Client: The target is the helix-turn-helix of a DDE superfamily endonuclease from Paracoccus: MSQERIFDRRRSASVARRGHVHAIDRDAFLRRWSLLMIASFSTREQCAVYFDVTYQTSCNWFDGLCRPYGDIVDHAVATLPRYAEIMQGR

The starting nanobody is: EVQLVESGGGLVQPGGSLTLSCAASGSLSSFASVAWYRQAPGKKRELVAGINSNGTTLYMDSVKGRFTISRDNAKNSVYLQMNSLRAEDTAVYYCAARERYGLGYDYWGQGTLVTVSS

Backbone model:
Amino acid sequence: MSQERIFDRRRSASVARRGHVHAIDRDAFLRRWSLLMIASFSTREQCAVYFDVTYQTSCNWFDGLCRPYGDIVDHAVATLPRYAEIMQGR
Amino acid sequence: EVQLVESGGGLVQPGGSLTLSCAASGSLSSFASVAWYRQAPGKKRELVAGINSNGTTLYMDSVKGRFTISRDNAKNSVYLQMNSLRAEDTAVYYCAARERYGLGYDYWGQGTLVTVSS
Repeated sequence: MSQERIFDRRRSASVARRGHVHAIDRDAFLRRWSLLMIASFSTREQCAVYFDVTYQTSCNWFDGLCRPYGDIVDHAVATLPRYAEIMQGR
Repeated sequence: EVQLVESGGGLVQPGGSLTLSCAASGSLSSFASVAWYRQAPGKKRELVAGINSNGTTLYMDSVKGRFTISRDNAKNSVYLQMNSLRAEDTAVYYCAARERYGLGYDYWGQGTLVTVSS
């Protein structure tokens, strides 16, 4: 039982896998990325110049509408002071 | 190795105009962004304006509406048009560039002096 668990068992197998990896929550990521942009930059223009992206991409990030590519995330991890707090819950 | 050379500084009266140029010795398209900074005597160097490779611009509040940054990739140059100049705009102006994969502005010119004198 409780495995609805079987689902729960998939979640339980998923729990065994969770000892390794959690499922990605894209909506939570978009929300956190938006918060990071708002916390890190005074304007959408500042963000766009900082990351060398279009103004529209910056606006979409602020509004939680699209994800950054991995190279942008690497840059943010290395340089934005509030990355760990906002993206990783630290 | 890319070098940045500023030109166009000089003495100008309040309300006047001046155009600064920043010429790159290599391809400007290899930079993620180019910016103008300025430093007045006894003050910290501050960002004045920036432009990235897709043409998005950024200005500090005190120069918005008076200064315009632009780039000309064919001439490997970035320009700062300065209008309605004020005494507080007096500073050494530096062109700076950041590589596409660089984390900060690592390329700097030697600066050009702008003096706004009443």

Consultant: All structures and outcomes here are computed predictions, with no experimental check.

Client: Numbering each chain sequentially, how does the binder's N52F+L58F+L103T+Y105D change affinity?

Consultant: It probably lowers it. CDR2 gains aromatic rings and CDR3 becomes more polar, but neither this variant nor the start docks convincingly, so contacts cannot explain the loss.

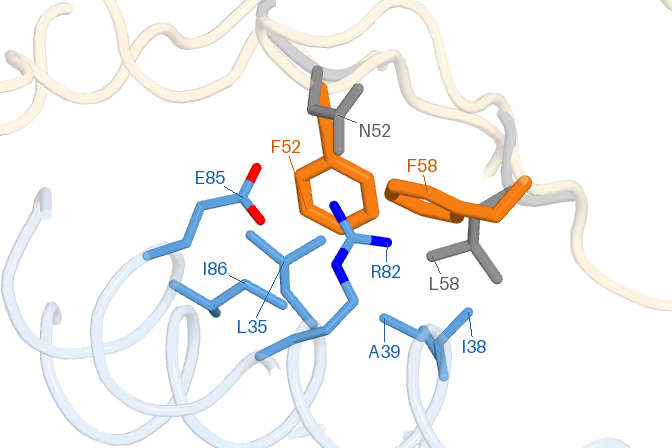
N52F+L58F near target I38, A39 and R82, with the old binder overlaid on the new pose; old side chains are gray, new ones orange and target residues blue. Each close-up shows one of several predicted models, with close polar atoms joined by dashes; the description keeps to bonds found in a majority of the models.

Client: What's the verdict on N52R+T56S+L58V+R100G?

Consultant: Unfavourable, with weaker predicted binding. CDR2 gains an arginine and two smaller side chains, CDR3 loses an arginine, and the placement stays uncertain.

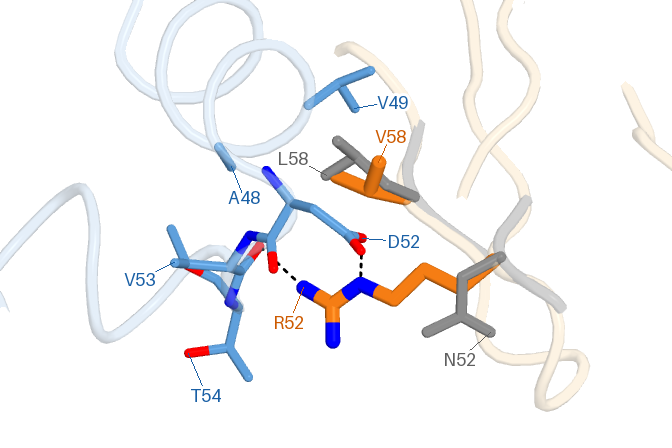
N52R+L58V near target V49 and D52, with the old binder overlaid on the new pose.

Client: Is the L58R variant a stronger binder than the start?

Consultant: No, it is predicted to be weaker. A positive charge replaces a hydrophobic CDR2 side chain, with no dependable contacts to interpret.

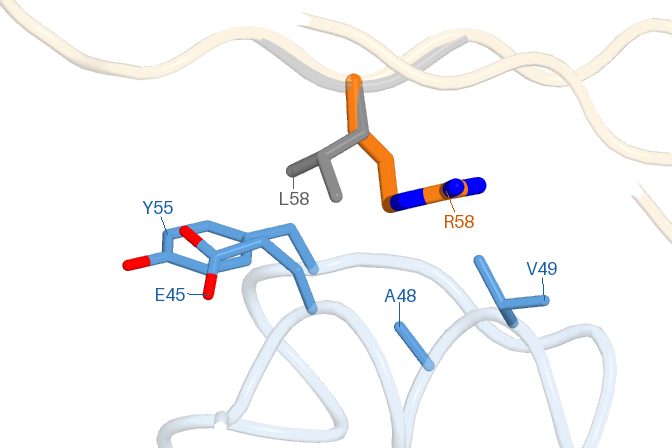
L58R near target E45 and V49, with the old binder overlaid on the new pose.

Client: Is I51V+S53Y+N54G+L103W tolerated without loss of affinity?

Consultant: No, modelled affinity is lost. Reshaping CDR2 and enlarging a CDR3 side chain leaves the binding position unresolved.

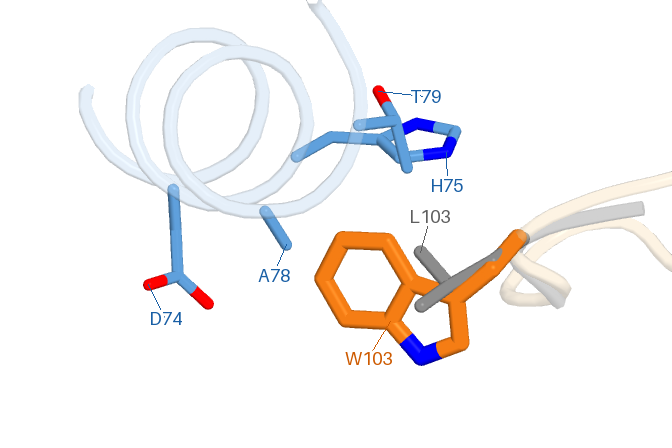
L103W near target H75 and A78.

Client: How does A32P+L58W+R98W+R100H change affinity?

Consultant: It probably lowers it. This round alters all three loops without yielding a trustworthy complex, so no single replacement can be blamed.

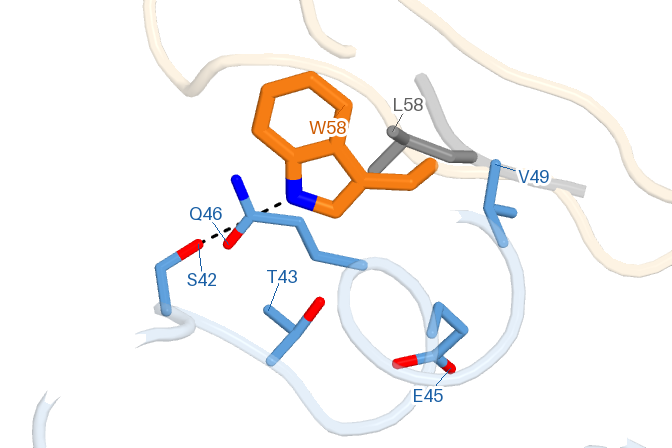
L58W near target E45, Q46 and V49.

Client: What's the verdict on R98S?

Consultant: Unfavourable, with weaker binding expected. Removing this CDR3 arginine leaves the docking too uncertain to say why. The start remains the incumbent.

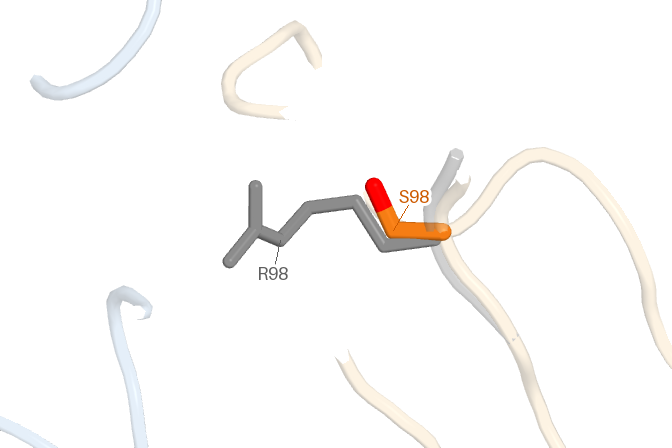
R98S, with the old binder overlaid on the new pose and no target residue close enough to draw.

Client: Is the T56V variant stronger than the incumbent?

Consultant: Yes, it is predicted to be stronger, and it becomes the incumbent. The binder now settles into a defined position, with V56 in CDR2 resting against target E45, A48, V49, T54 and Y55. Valine resembles threonine in shape but has a methyl in place of the hydroxyl, which suggests this mostly helical patch prefers a nonpolar partner.

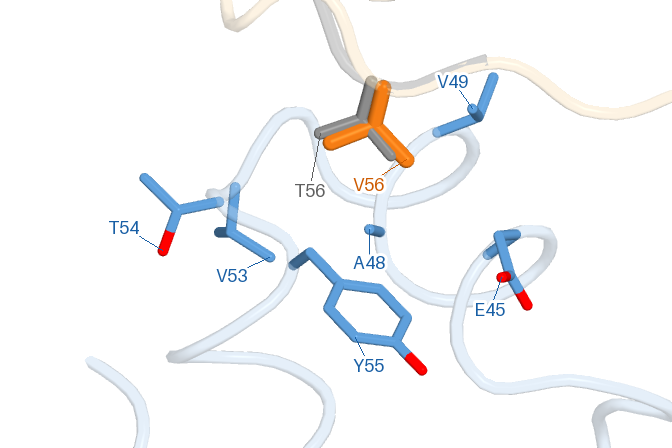
T56V near target A48, V49 and Y55.

Client: Is V56N tolerated without loss of affinity?

Consultant: No, predicted affinity drops sharply. The docking that held valine against target A48 and V49 becomes unreliable, plausibly because a polar amide is costly to bury there.

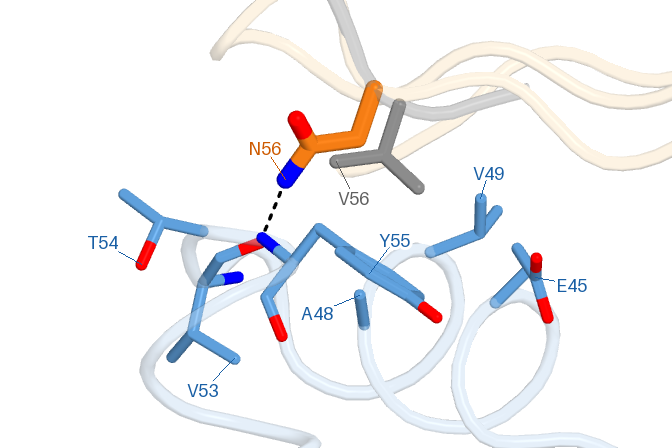
V56N near target A48, V49 and Y55.

Client: How does N52W change affinity?

Consultant: It probably lowers it greatly. The binder's N52, in CDR2, hydrogen-bonds to the backbone of target A48 and V53 and lies against target V49 and D52. With tryptophan, no clear binding mode remains. Its bulky ring likely cannot reproduce the bonds of a compact amide.

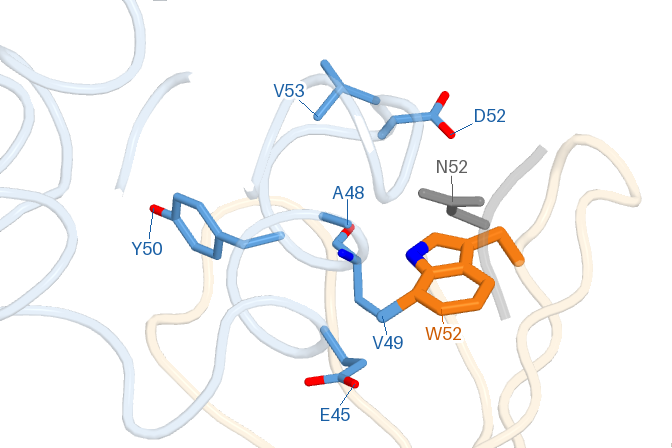
N52W near target A48, D52 and V53.

Client: What's the verdict on L58S?

Consultant: Favourable: predicted binding improves, and it carries forward alongside T56V. Leucine at this CDR2 position touches target E45, Q46 and V49, while serine keeps only E45 and Q46. A small polar group may suit those polar neighbours. Yet binder N54 loses its packing against target V53, and binder R98 its bond to the target's V49 backbone, so contacts alone do not explain the gain.

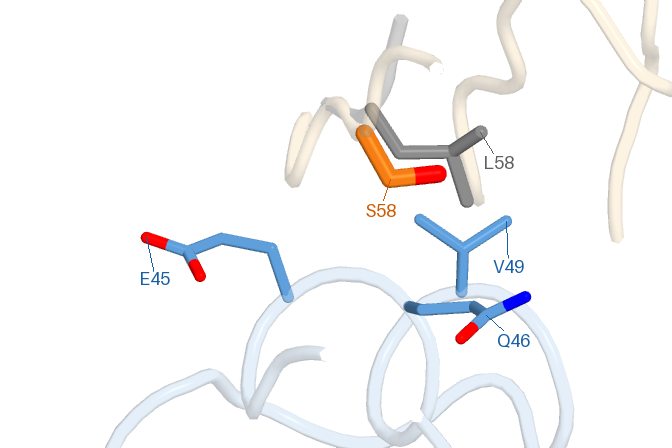
L58S near target E45, Q46 and V49.

Client: Is the G50L variant stronger than the incumbent?

Consultant: No, it is modelled as far weaker. The binder's G50, in CDR2, only grazes target V49, and with leucine the placement becomes doubtful. Glycine may leave room the target needs for a close approach.

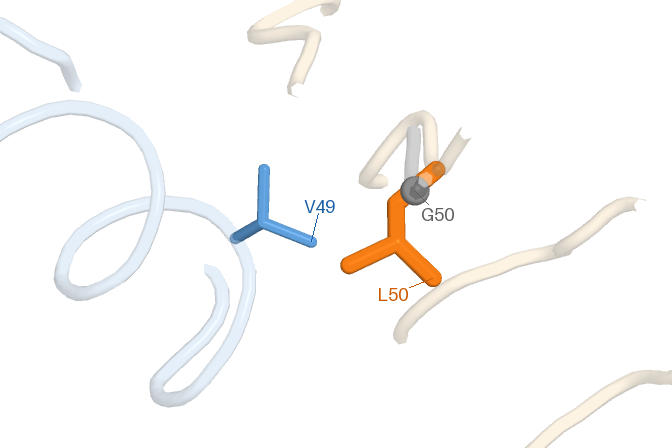
G50L near target V49.

Client: Is R98S tolerated on this incumbent?

Consultant: No, much of the predicted affinity is lost. The binder's R98 hydrogen-bonds to the backbone of target Y50, whereas serine makes no lasting contact and the binder shifts. Arginine's reach apparently helps hold the orientation.

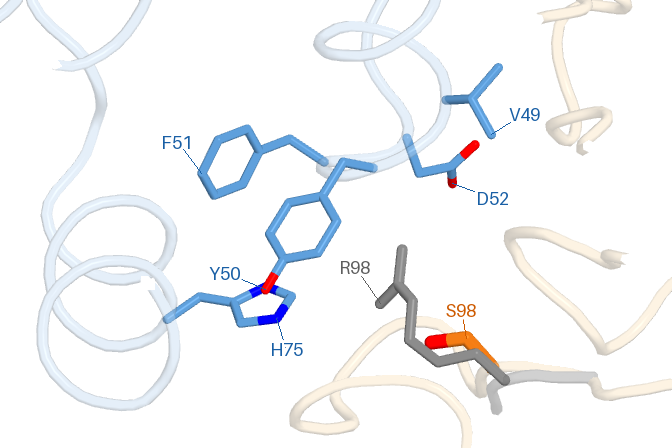
R98S near target V49, Y50 and F51.

Client: How does A32S+N54R+V56T+S58F change affinity?

Consultant: It probably lowers it. In the binder, position 32 still touches target D52, and position 58 still touches target E45 and Q46. Where N54 only brushes the target, R54 bonds to its D52 backbone and meets its V53 and T54, and binder R98 gains packing against target Y50. However, threonine at 56 loses target E45 and Y55. That loss may outweigh the additions, though this round does not isolate it.

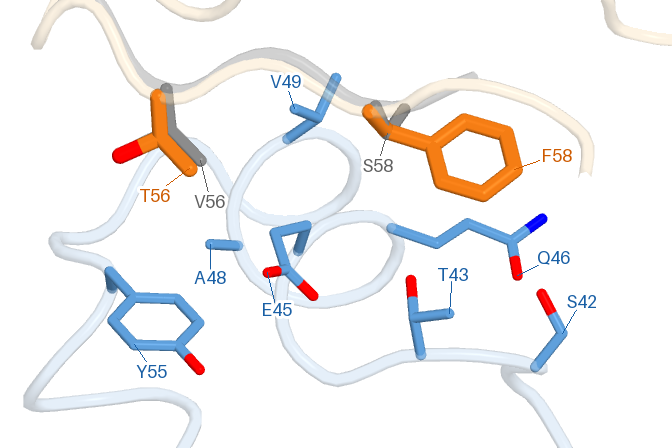
V56T+S58F near target E45, Q46 and V49.

Client: What's the verdict on V56N with S58 in place?

Consultant: Unfavourable, with far weaker predicted binding. Valine's fit against target E45, A48, V49 and Y55 again gives way to uncertain docking, supporting a nonpolar preference.

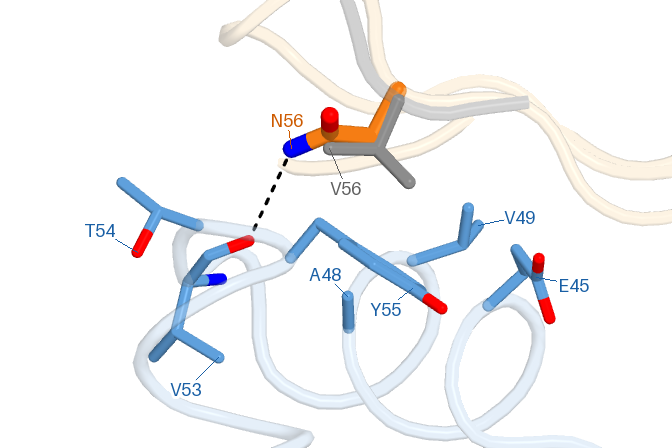
V56N near target E45, A48 and Y55.

Client: Is the N52L variant stronger than the incumbent?

Consultant: No, it is predicted to be far weaker, with no settled placement. Leucine is close to asparagine in size, but its side chain cannot hydrogen-bond to the backbone of target A48 and V53. Together with N52W, this suggests the bonds matter beyond size alone.

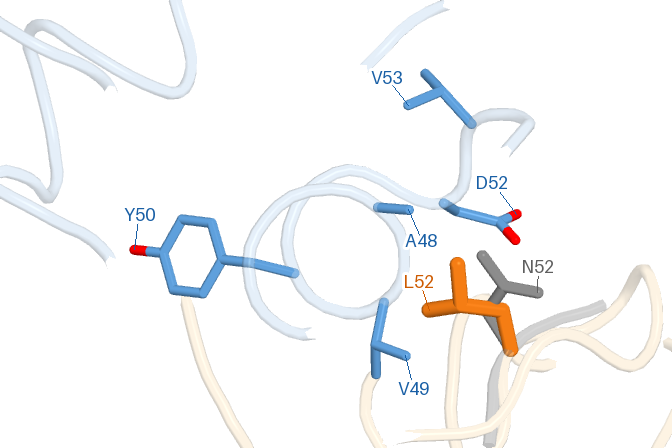
N52L near target A48 and V53, with the variant overlaid on the earlier design's pose.

Client: Is S33V+V34L+Y101F+G102A tolerated without loss of affinity?

Consultant: Yes, predicted affinity even improves greatly, and all four replacements join the incumbent. In CDR1, V33 presses against target V49, which serine only skims, while position 34 has no stable target contact either way. In CDR3, two previously unengaged positions take part: F101 lies against target D71 and H75, and the A102 backbone hydrogen-bonds to that histidine.

Binder R100 trades its salt bridge with target D52 for packing there and bonds to the target's F51 and D52 backbone, and binder L103 leaves target H75. Added nonpolar surface may seat both loops better, but no single replacement can take the credit.

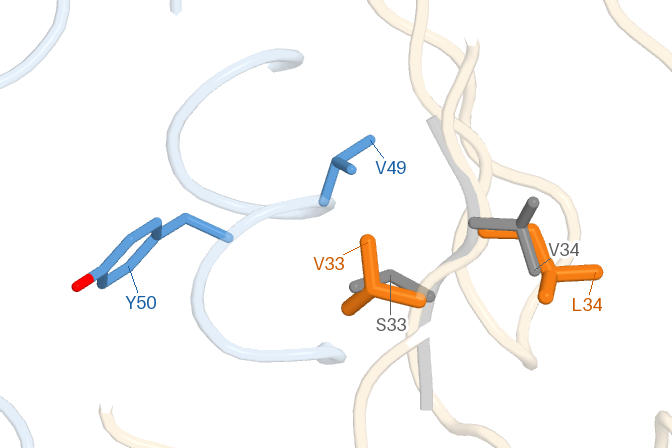
S33V+V34L near target V49 and Y50.

Client: How does S53D change affinity?

Consultant: It probably lowers it greatly. The binder's S53, in CDR2, hydrogen-bonds to target D52 through both backbone and side chain. Aspartate keeps the backbone bond but puts two negative charges together. Repulsion likely outweighs the new contacts binder N54 makes with target D52 and V53.

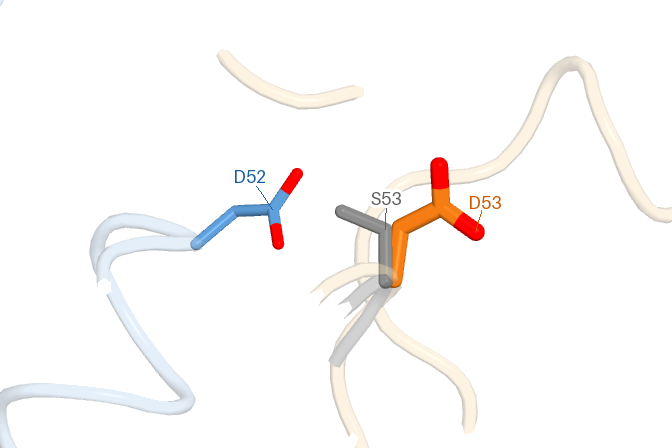
S53D near target D52.

Client: What's the verdict on I51V?

Consultant: Neutral. Predicted binding is about unchanged, so the incumbent stays. Either side chain at this CDR2 position only brushes target V49, which may be why trimming it matters little.

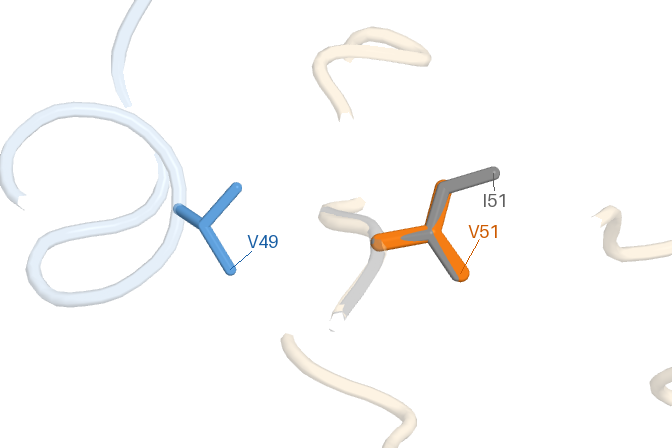
I51V near target V49.

Client: Which design is best overall?

Consultant: The one carrying S33V+V34L+T56V+L58S+Y101F+G102A, which has a confidently modelled interface and far better predicted binding than the start: EVQLVESGGGLVQPGGSLTLSCAASGSLSSFAVLAWYRQAPGKKRELVAGINSNGVTSYMDSVKGRFTISRDNAKNSVYLQMNSLRAEDTAVYYCAARERFALGYDYWGQGTLVTVSS

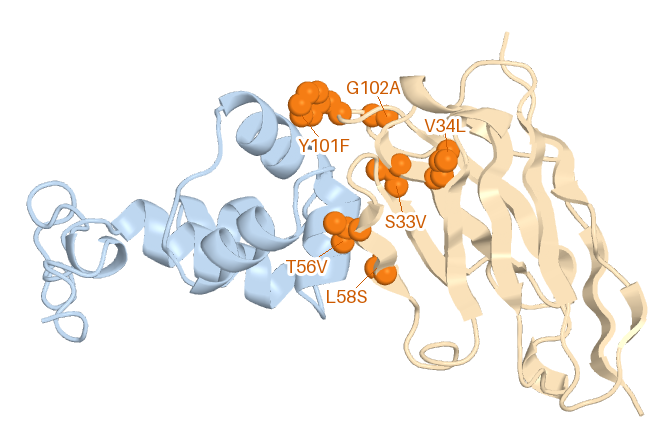
The final complex, with the target pale blue, the binder pale orange and side chains that differ from the start as orange spheres.

Client: What does this target want from a binder?

Consultant: The predictions favour a close CDR2 fit along target E45 to Y55. On the binder, that means nonpolar valine at 56, asparagine at 52 to bond with the target backbone, serine at 53 facing target D52, a small polar residue at 58 and glycine at 50. CDR3 adds bonds to the target backbone through R98 and R100. The binder's V33, against target V49, and F101 and A102, at target H75, are favoured as a group with L34.

On the binder, the predictions argue against polar side chains at 56, hydrophobic replacements at 52, bulk at 50, a negative charge at 53 and shortening R98.